# Reading a nanobody interface with an FeS cluster biogenesis protein

The starting design is a nanobody that uses all three of its CDR loops, and a little framework, to sit on an FeS cluster biogenesis domain-containing protein from Bacillaceae. Every structure and binding verdict here comes from computation, not experiment.

Target sequence: MKIEIRDAALEELSKIQFSNSEGIRILAEFVGTCSIATDIQLQIEEKQSDDEVITESGVNFFVPEKSLESLPSIIFLDFKPGFGYKISSAEETFGYNFKLKPRNVK

Starting nanobody: QVQLQESGGGLVQPGGSLRLSCAASGFTFSDYIMSWVRQAPGEGREWVSSIGRFGRFTYYADSVKGRFTIARDNVKNTLYLLMDSLKSDDTAVYYCARVSPRRGPSSWGQGTQVTVSS

Here is the predicted structure of the unmutated complex.
């Protein structure tokens, strides 16, 4: 899987101080309804042993097998001020309002 | 350019079995979740089953769980639905669909008729 980070998103991500083991978990789950095909969430987390790790422009992404099954082989990550992160493929935009969830303290 | 062609439908008695196939072209088949959707006469479309890109995760409507099996062959660009223990309520036109992450099932074939009757 490949993640291409656009300049606006890279600028936003550069504001985050990641520890050595931290990155962004991409959670994508098919919800089985005709109205919502795939629920996508972005979460700052520690690496887990079964993650596929994708490093792009110095940012680590953690992609579980279930997310690999639900997303195309190439995705684009951008940022839209006033909305949030944009996620798309070459063929379509998945959304403009994805939020990067902060570290889970629990 | 997305092309989906369903086949394998027919007339079958209750309790019988069928295997549906869907030939896909015009897109990278292995990049997409695929679904079967059906439409009975006078009804809206009903989601039946979906399968992840690599076939490791499958999903079924409650009405077909334990009776239907979805499968895919990414080398042959083909989606399958194995239907067992068929009931009259399964009578419908069955469509193969490519799943949009945003819109759900969004590109369709012409469908294949399945008729379950004594």

Numbering is sequential along each chain, not by an antibody scheme. CDR2 lies against the target helix carrying Glu65 and Glu69, while binder Ile33, Trp47, Ser50 and Tyr59 gather around target Phe30. CDR1 reaches target Ser73 and Glu91, and CDR3 spans target Cys34, Thr38, Glu91, Glu92 and Phe94.

Each candidate makes substitutions in the template, the best nanobody so far.

## 1. Ser100→Gly + Gly104→Pro

In CDR3, Ser100 hydrogen-bonds to target Glu92, and Gly104 grazes target Cys34 and Ala37. What happens when one position loosens and the other stiffens?

Result: The candidate ranks worse. Gly100 takes over the backbone bond to target Thr38 from binder Pro101, Pro104 finds no stable partner, and binder Arg98 loses its salt bridge. The loop probably settles less favorably.

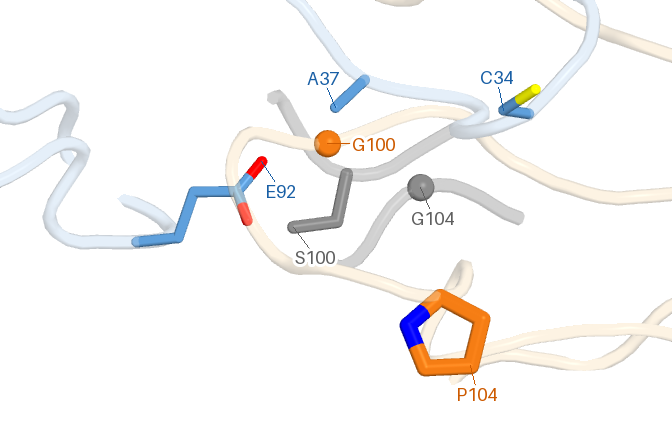
Ser100→Gly + Gly104→Pro near target Cys34, Ala37 and Glu92, with old side chains gray, new ones orange and target residues blue. Here and below, any dashes link polar atoms that lie close in one sampled model; the text follows the consensus of the predictions, so the two can differ.

## 2. Val99→Met + Gly104→Trp

Val99 only brushes target Phe30 and Ala37, and Gly104 is similarly peripheral. How do larger side chains fare?

Result: Predicted affinity is lower. Met99 rests on target Ile36, but Trp104 hardly engages, so its bulk may constrain the loop for little return.

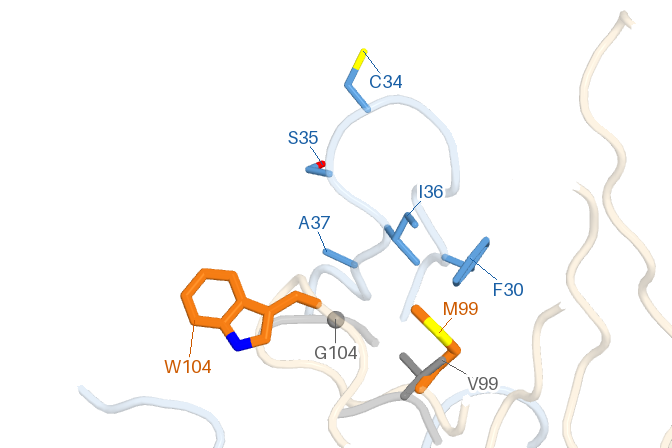
Val99→Met + Gly104→Trp beside target Phe30, Ser35 and Ile36.

## 3. Arg98→Ser + Val99→Leu

Arg98 forms a salt bridge with target Glu91, next to the lightly engaged Val99. What if the charge goes and its neighbor grows?

Result: This nanobody is predicted to bind worse. Its placement is too uncertain to read contacts, so blaming the missing charge remains a guess.

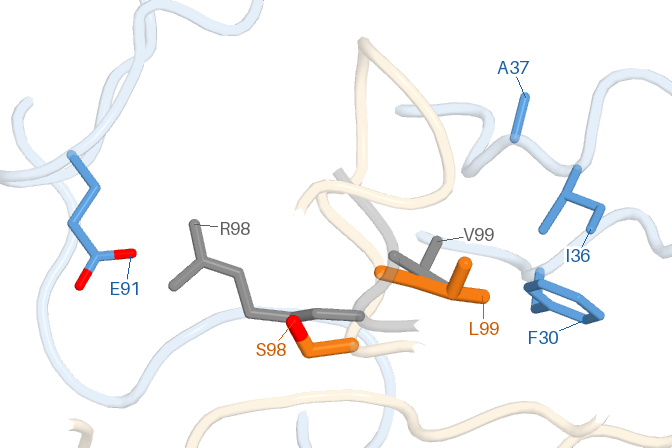
Arg98→Ser + Val99→Leu with target Phe30, Ala37 and Glu91.

## 4. Phe54→Asn + Phe57→Lys

Both CDR2 rings lie against target Glu69, and Phe57 also covers target Glu65 and Lys66. How do polar replacements suit this charged helix?

Result: Predicted affinity is far lower, and no reliable pose emerges. Charged side chains have nonpolar stems, and covering them may matter more than adding polar partners.

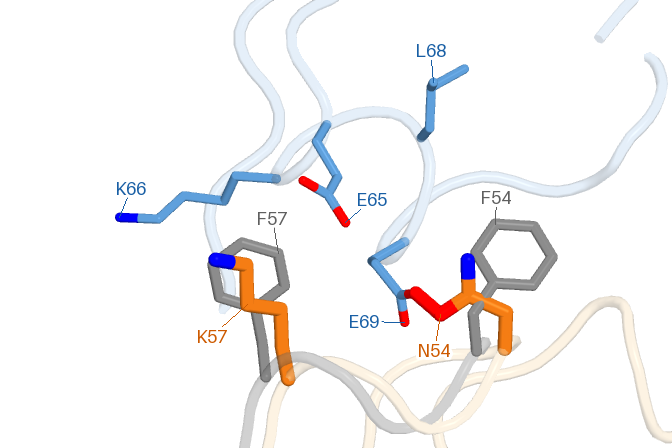
Phe54→Asn + Phe57→Lys with target Glu65, Lys66 and Glu69.

## 5. Ile33→Val + Arg102→Lys

Ile33 in CDR1 touches target Phe30 and Ser70, while Arg102 in CDR3 leans on target Phe94. What do two conservative substitutions do?

Result: The ranking is about the same, and the template stays. Both replacements keep those contacts, presumably because their chemistry is so similar.

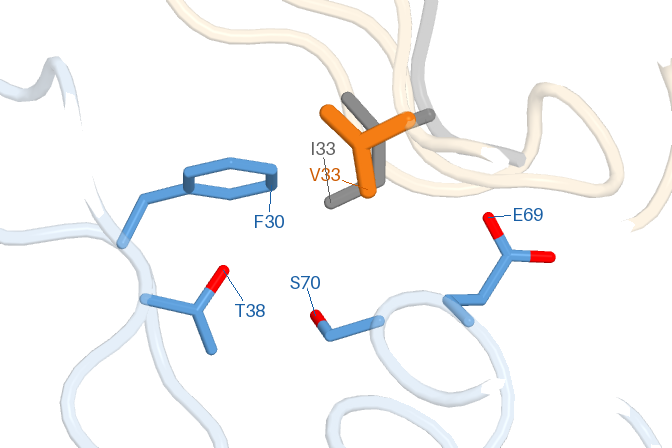
Ile33→Val near target Phe30 and Ser70.

## 6. Asp31→Ser + Arg102→Ser

Asp31 in CDR1 hydrogen-bonds to target Ser73, and Arg102 meets target Phe94. What does serine offer at both sites?

Result: The modelled interface deteriorates. Ser102 retains target Phe94 and bonds to target Glu92, but Ser31 makes only glancing contact. The lost CDR1 bond is a plausible cost.

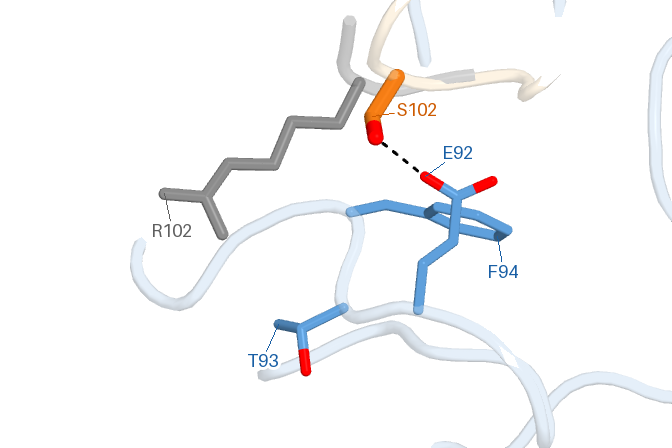
Arg102→Ser beside target Glu92, Thr93 and Phe94.

## 7. Gly52→Ala + Tyr59→Ile

In CDR2, Gly52 skims target Glu69 and Tyr59 sits against target Phe30. How do aliphatic side chains compare?

Result: The pair ranks worse. Both new residues touch target Phe30, but binder Arg53 loses a backbone bond to target Glu69, perhaps because the added methyl nudges the loop.

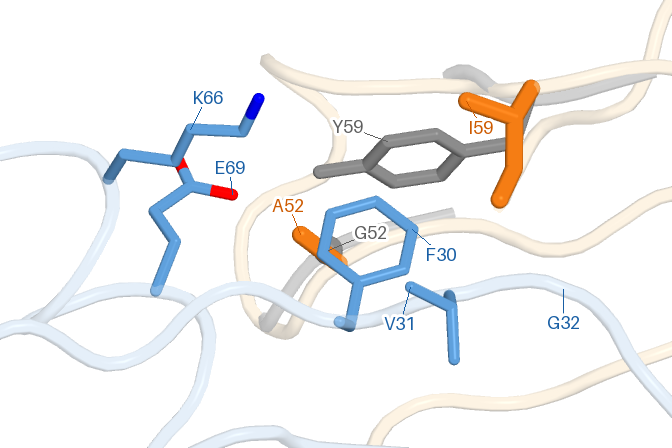
Gly52→Ala + Tyr59→Ile with target Phe30, Gly32 and Glu69.

## 8. Pro101→Ile

Pro101 in CDR3 pairs its backbone with target Thr38 and touches target Phe94. What follows when a branched chain replaces the ring?

Result: Predicted affinity is far higher, and this becomes the template. Ile101 keeps both contacts and adds packing against target Thr38, while the backbones of binder residues 101 and 102 bond to target Glu92. Isoleucine has the backbone NH that proline lacks, which probably helps alongside the packing.

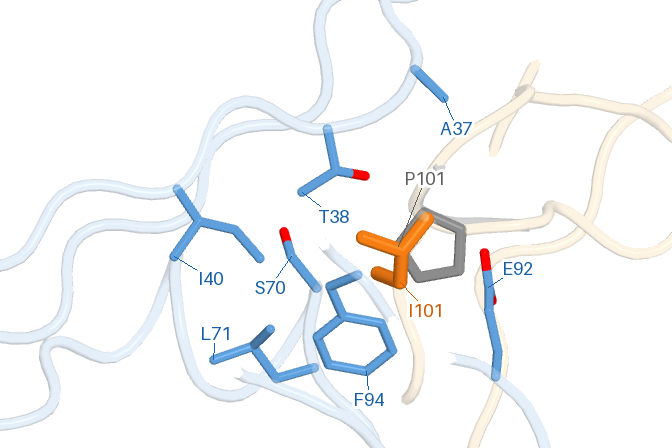
Pro101→Ile among target Thr38, Glu92 and Phe94.

## 9. Tyr32→His + Phe54→Leu

Tyr32 in CDR1 hydrogen-bonds to target Glu91, and Phe54 meets target Glu69 through packing and a backbone bond. Do these roles depend on the particular rings?

Result: Predicted affinity is essentially unchanged, so the template stands. His32 and Leu54 reproduce the contacts, suggesting some latitude at both sites.

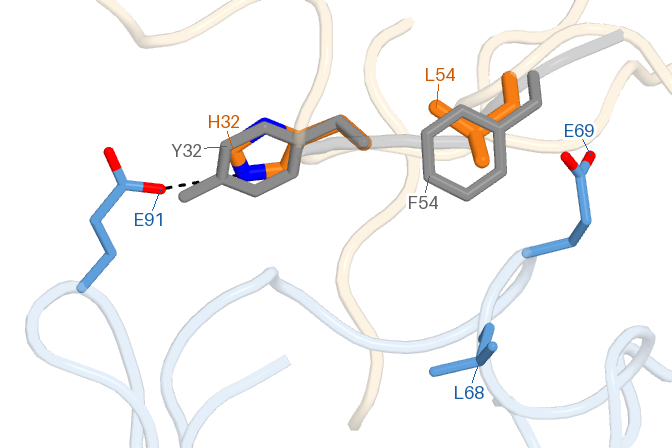
Tyr32→His + Phe54→Leu with target Leu68, Glu69 and Glu91.

## 10. Phe54→Leu + Phe57→Tyr

Phe54 covers target Glu69, as does Phe57 along with target Glu65 and Lys66. What if leucine at 54 accompanies a hydroxyl at 57?

Result: The candidate ranks about level and is not kept. Tyr57 preserves the packing and bonds to target Glu65, a gain possibly offset by giving up bonds to water.

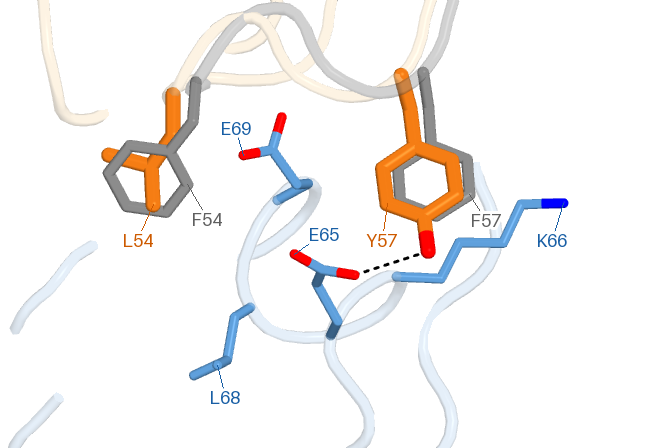
Phe54→Leu + Phe57→Tyr against target Glu65, Lys66 and Glu69.

## 11. Ser50→Phe + Phe57→Leu

Ser50 touches target Phe30, while Phe57 stretches along the target helix. What if CDR2 gains a ring at one site and gives one up at the other?

Result: It is predicted to bind worse. Phe50 still meets target Phe30, but Leu57 no longer covers target Glu65. Crowding at 50 or reduced coverage at 57 could be responsible.

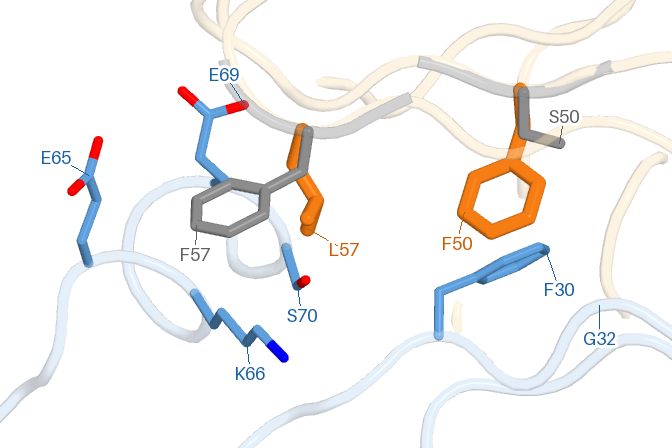
Ser50→Phe + Phe57→Leu near target Phe30, Glu65 and Glu69.

## 12. Phe54→Leu

Phe54 rests on target Glu69 and bonds to it through the backbone. What does leucine do alone?

Result: The ranking holds steady, and the template keeps phenylalanine. Leu54 retains both contacts, while another backbone bond to target Glu69 passes from binder Arg53 to Gly55. Aromaticity seems dispensable here.

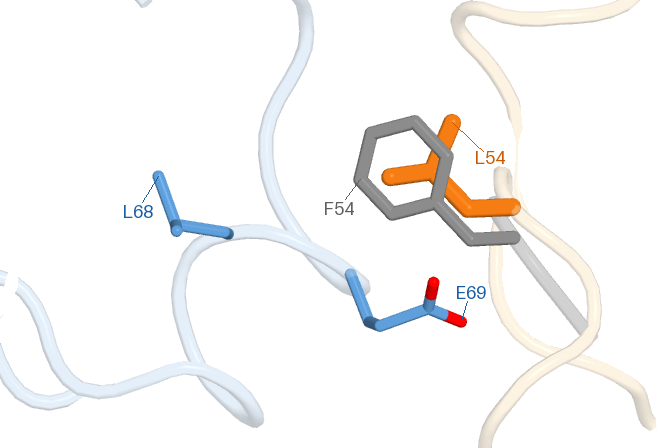
Phe54→Leu beside target Leu68 and Glu69.

## 13. Gly55→Pro + Arg56→Thr

Gly55 grazes target Glu69, and Arg56 contacts it while forming a salt bridge with target Glu65. How does a stiffer, less charged CDR2 fare?

Result: Predicted affinity is lower. Thr56 hydrogen-bonds to both glutamates, while Pro55 remains peripheral. Neutral bonds may not replace the salt bridge, or proline may strain the turn.

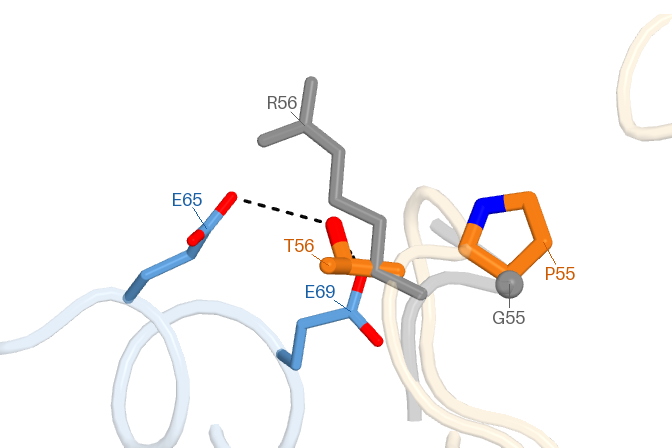
Gly55→Pro + Arg56→Thr with target Glu65 and Glu69.

## 14. Arg53→Met + Pro105→Leu

Arg53 in CDR2 bonds to the backbone of target Leu68 and Leu71 and touches target Glu69 and Pro72. Pro105 in CDR3 has no lasting contact in this template. What do methionine and leucine bring?

Result: The modelled interface improves, and both substitutions join Ile101 in the template. Met53 gives up arginine's side-chain bonds but lies along target residues 69 to 72. Leu105 touches target Thr33 and pairs with its backbone. Either nonpolar packing or the freed backbone NH could explain the gain.

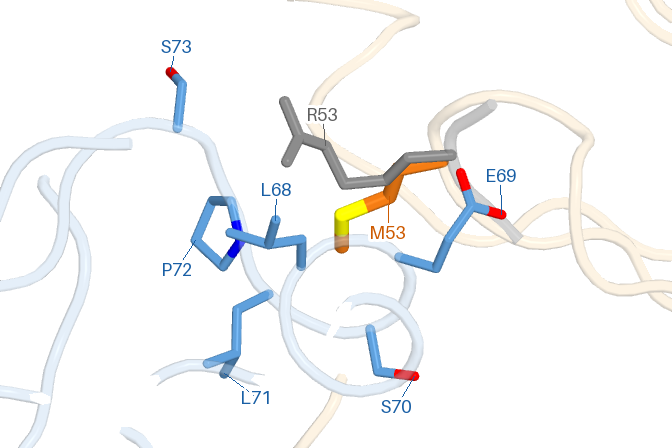
Arg53→Met along target Glu69, Ser70, Leu71 and Pro72.

## 15. Met53→Lys + Arg103→Glu

Met53 covers the end of the target helix, while Arg103 in CDR3 only brushes target Ser35 and Glu92. What comes of adding one charge and reversing another?

Result: The candidate ranks far worse. Lys53 bonds to the target backbone but loses packing on target Ser70 and Pro72, and Glu103 has no stable partner. Repulsion from target Glu92 may compound the lost packing.

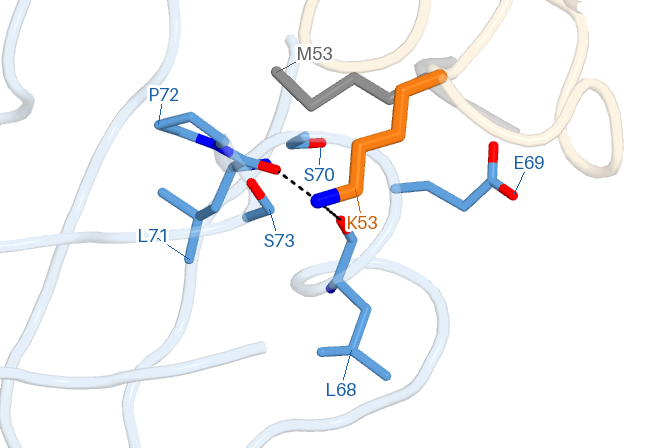
Met53→Lys near target Leu68, Ser70, Leu71 and Pro72.

## 16. Met53→Arg + Phe54→Leu

Met53 spans target residues 69 to 72, and Phe54 now touches target Leu68 as well as Glu69. What if arginine returns with leucine beside it?

Result: The modelled interface deteriorates. Arg53 regains its bonds to the target backbone, but packing at both positions shrinks to target Glu69. Since Leu54 alone is neutral in candidate 12, arginine is the likelier cause.

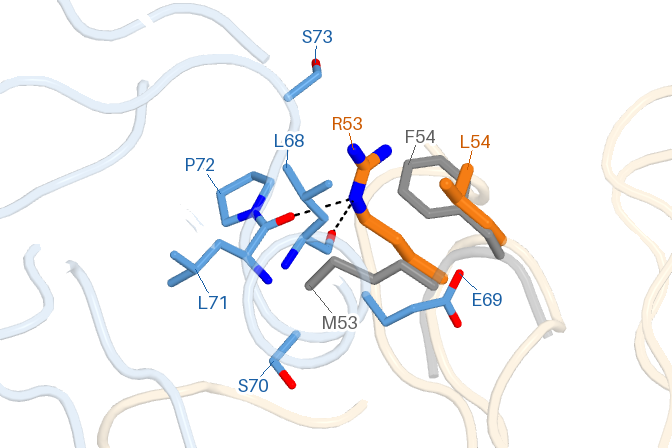
Met53→Arg + Phe54→Leu with target Leu68, Glu69 and Pro72.

## 17. Met53→Arg + Phe54→Arg

These two nonpolar residues flank target Glu69. How does that acidic site receive two arginines?

Result: Predicted affinity is lower. Arg54 forms a salt bridge with target Glu69, but position 53 packs less broadly and CDR3 loses backbone bonds to target Thr33, Ser35 and Ala37. Those losses apparently outweigh the charge pairing.

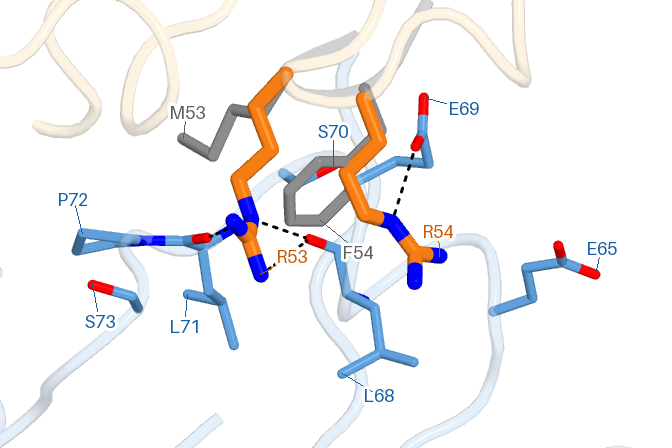
Met53→Arg + Phe54→Arg near target Glu65, Leu68 and Glu69.

## 18. Phe54→Val

Phe54 reaches both target Leu68 and Glu69. Does the length of this nonpolar side chain matter?

Result: Valine ranks worse. It keeps target Glu69 but loses target Leu68, suggesting that it is too short to span both.

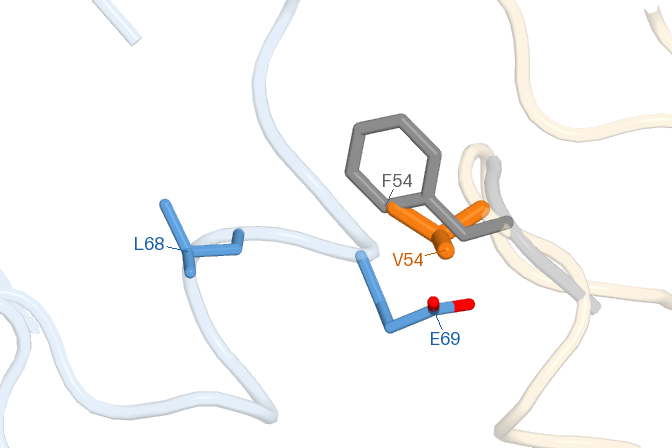
Phe54→Val beside target Leu68 and Glu69.

## 19. Phe54→Leu + Ile101→Pro

Phe54 lies on target Leu68 and Glu69. Ile101 touches target Thr38 and Phe94, with backbone bonds to target Ala37 and Glu92. What happens when leucine accompanies a return to proline?

Result: The pair is predicted to bind better and becomes the template. Leu54 keeps both helix contacts. Pro101 retains the bond to target Ala37 and rests against target Glu92 and Phe94, while binder Thr28 and Tyr32 gain contacts with target Glu91. Neither substitution is isolated on this template, but the contrast with candidate 8 suggests that the preference at 101 depends on its surroundings.

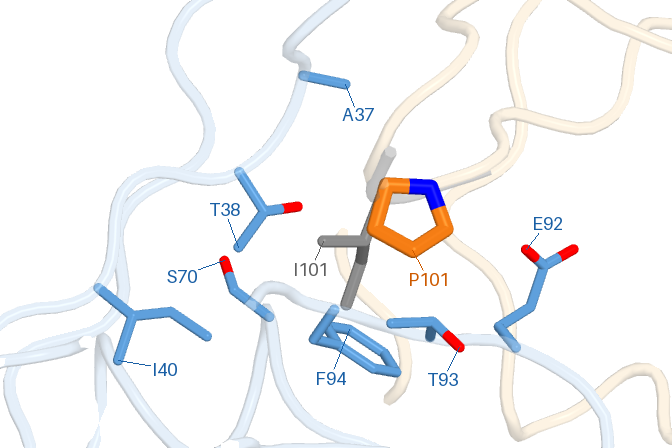
Ile101→Pro among target Ala37, Glu92 and Phe94.

## What does this target want from a binder?

The best design is candidate 19, which carries Arg53→Met + Phe54→Leu + Pro105→Leu relative to the start. It ranks far better than the starting nanobody, and its interface is predicted with confidence.

Final nanobody: QVQLQESGGGLVQPGGSLRLSCAASGFTFSDYIMSWVRQAPGEGREWVSSIGMLGRFTYYADSVKGRFTIARDNVKNTLYLLMDSLKSDDTAVYYCARVSPRRGLSSWGQGTQVTVSS

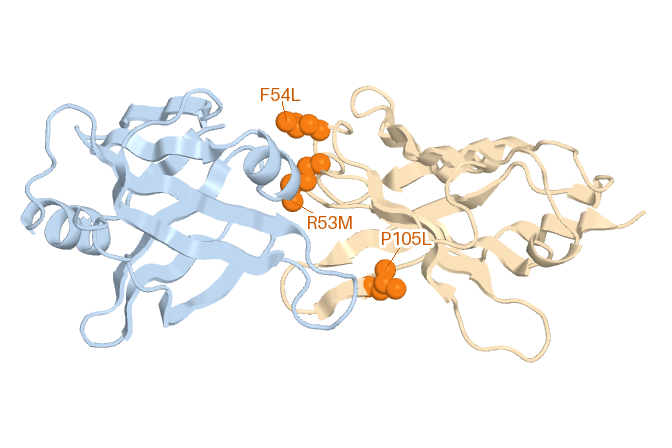
The whole final complex, with the target pale blue, the binder pale orange and side chains that differ from the start as orange spheres.

Along the target helix, the predictions favor nonpolar cover despite the acidic surface: methionine at binder position 53, leucine or phenylalanine at 54, and an aromatic ring at 57. The CDR2 backbone supplies hydrogen bonds to target Glu69, and binder Arg56 pairs with target Glu65. Around target Phe30, the favored designs keep a branched aliphatic residue at binder position 33, serine at 50 and tyrosine at 59.

In CDR3, they favor backbone pairing with the target loop from Thr33 to Ala37, with binder Gly104 and Leu105 taking part. Binder position 101 suits isoleucine or proline against target Phe94, depending on context. Polar binder residues Thr28, Tyr32, Arg98 and Ser100 meet target Glu91 and Glu92, while binder Asp31 holds target Ser73.

The predictions disfavor valine at binder position 54. On the less certain evidence of paired substitutions, they also advise against positive charge at 53, negative charge at 103, removing Arg56, Arg98 or the ring at 57, and replacing the glycines at 52, 55 and 104.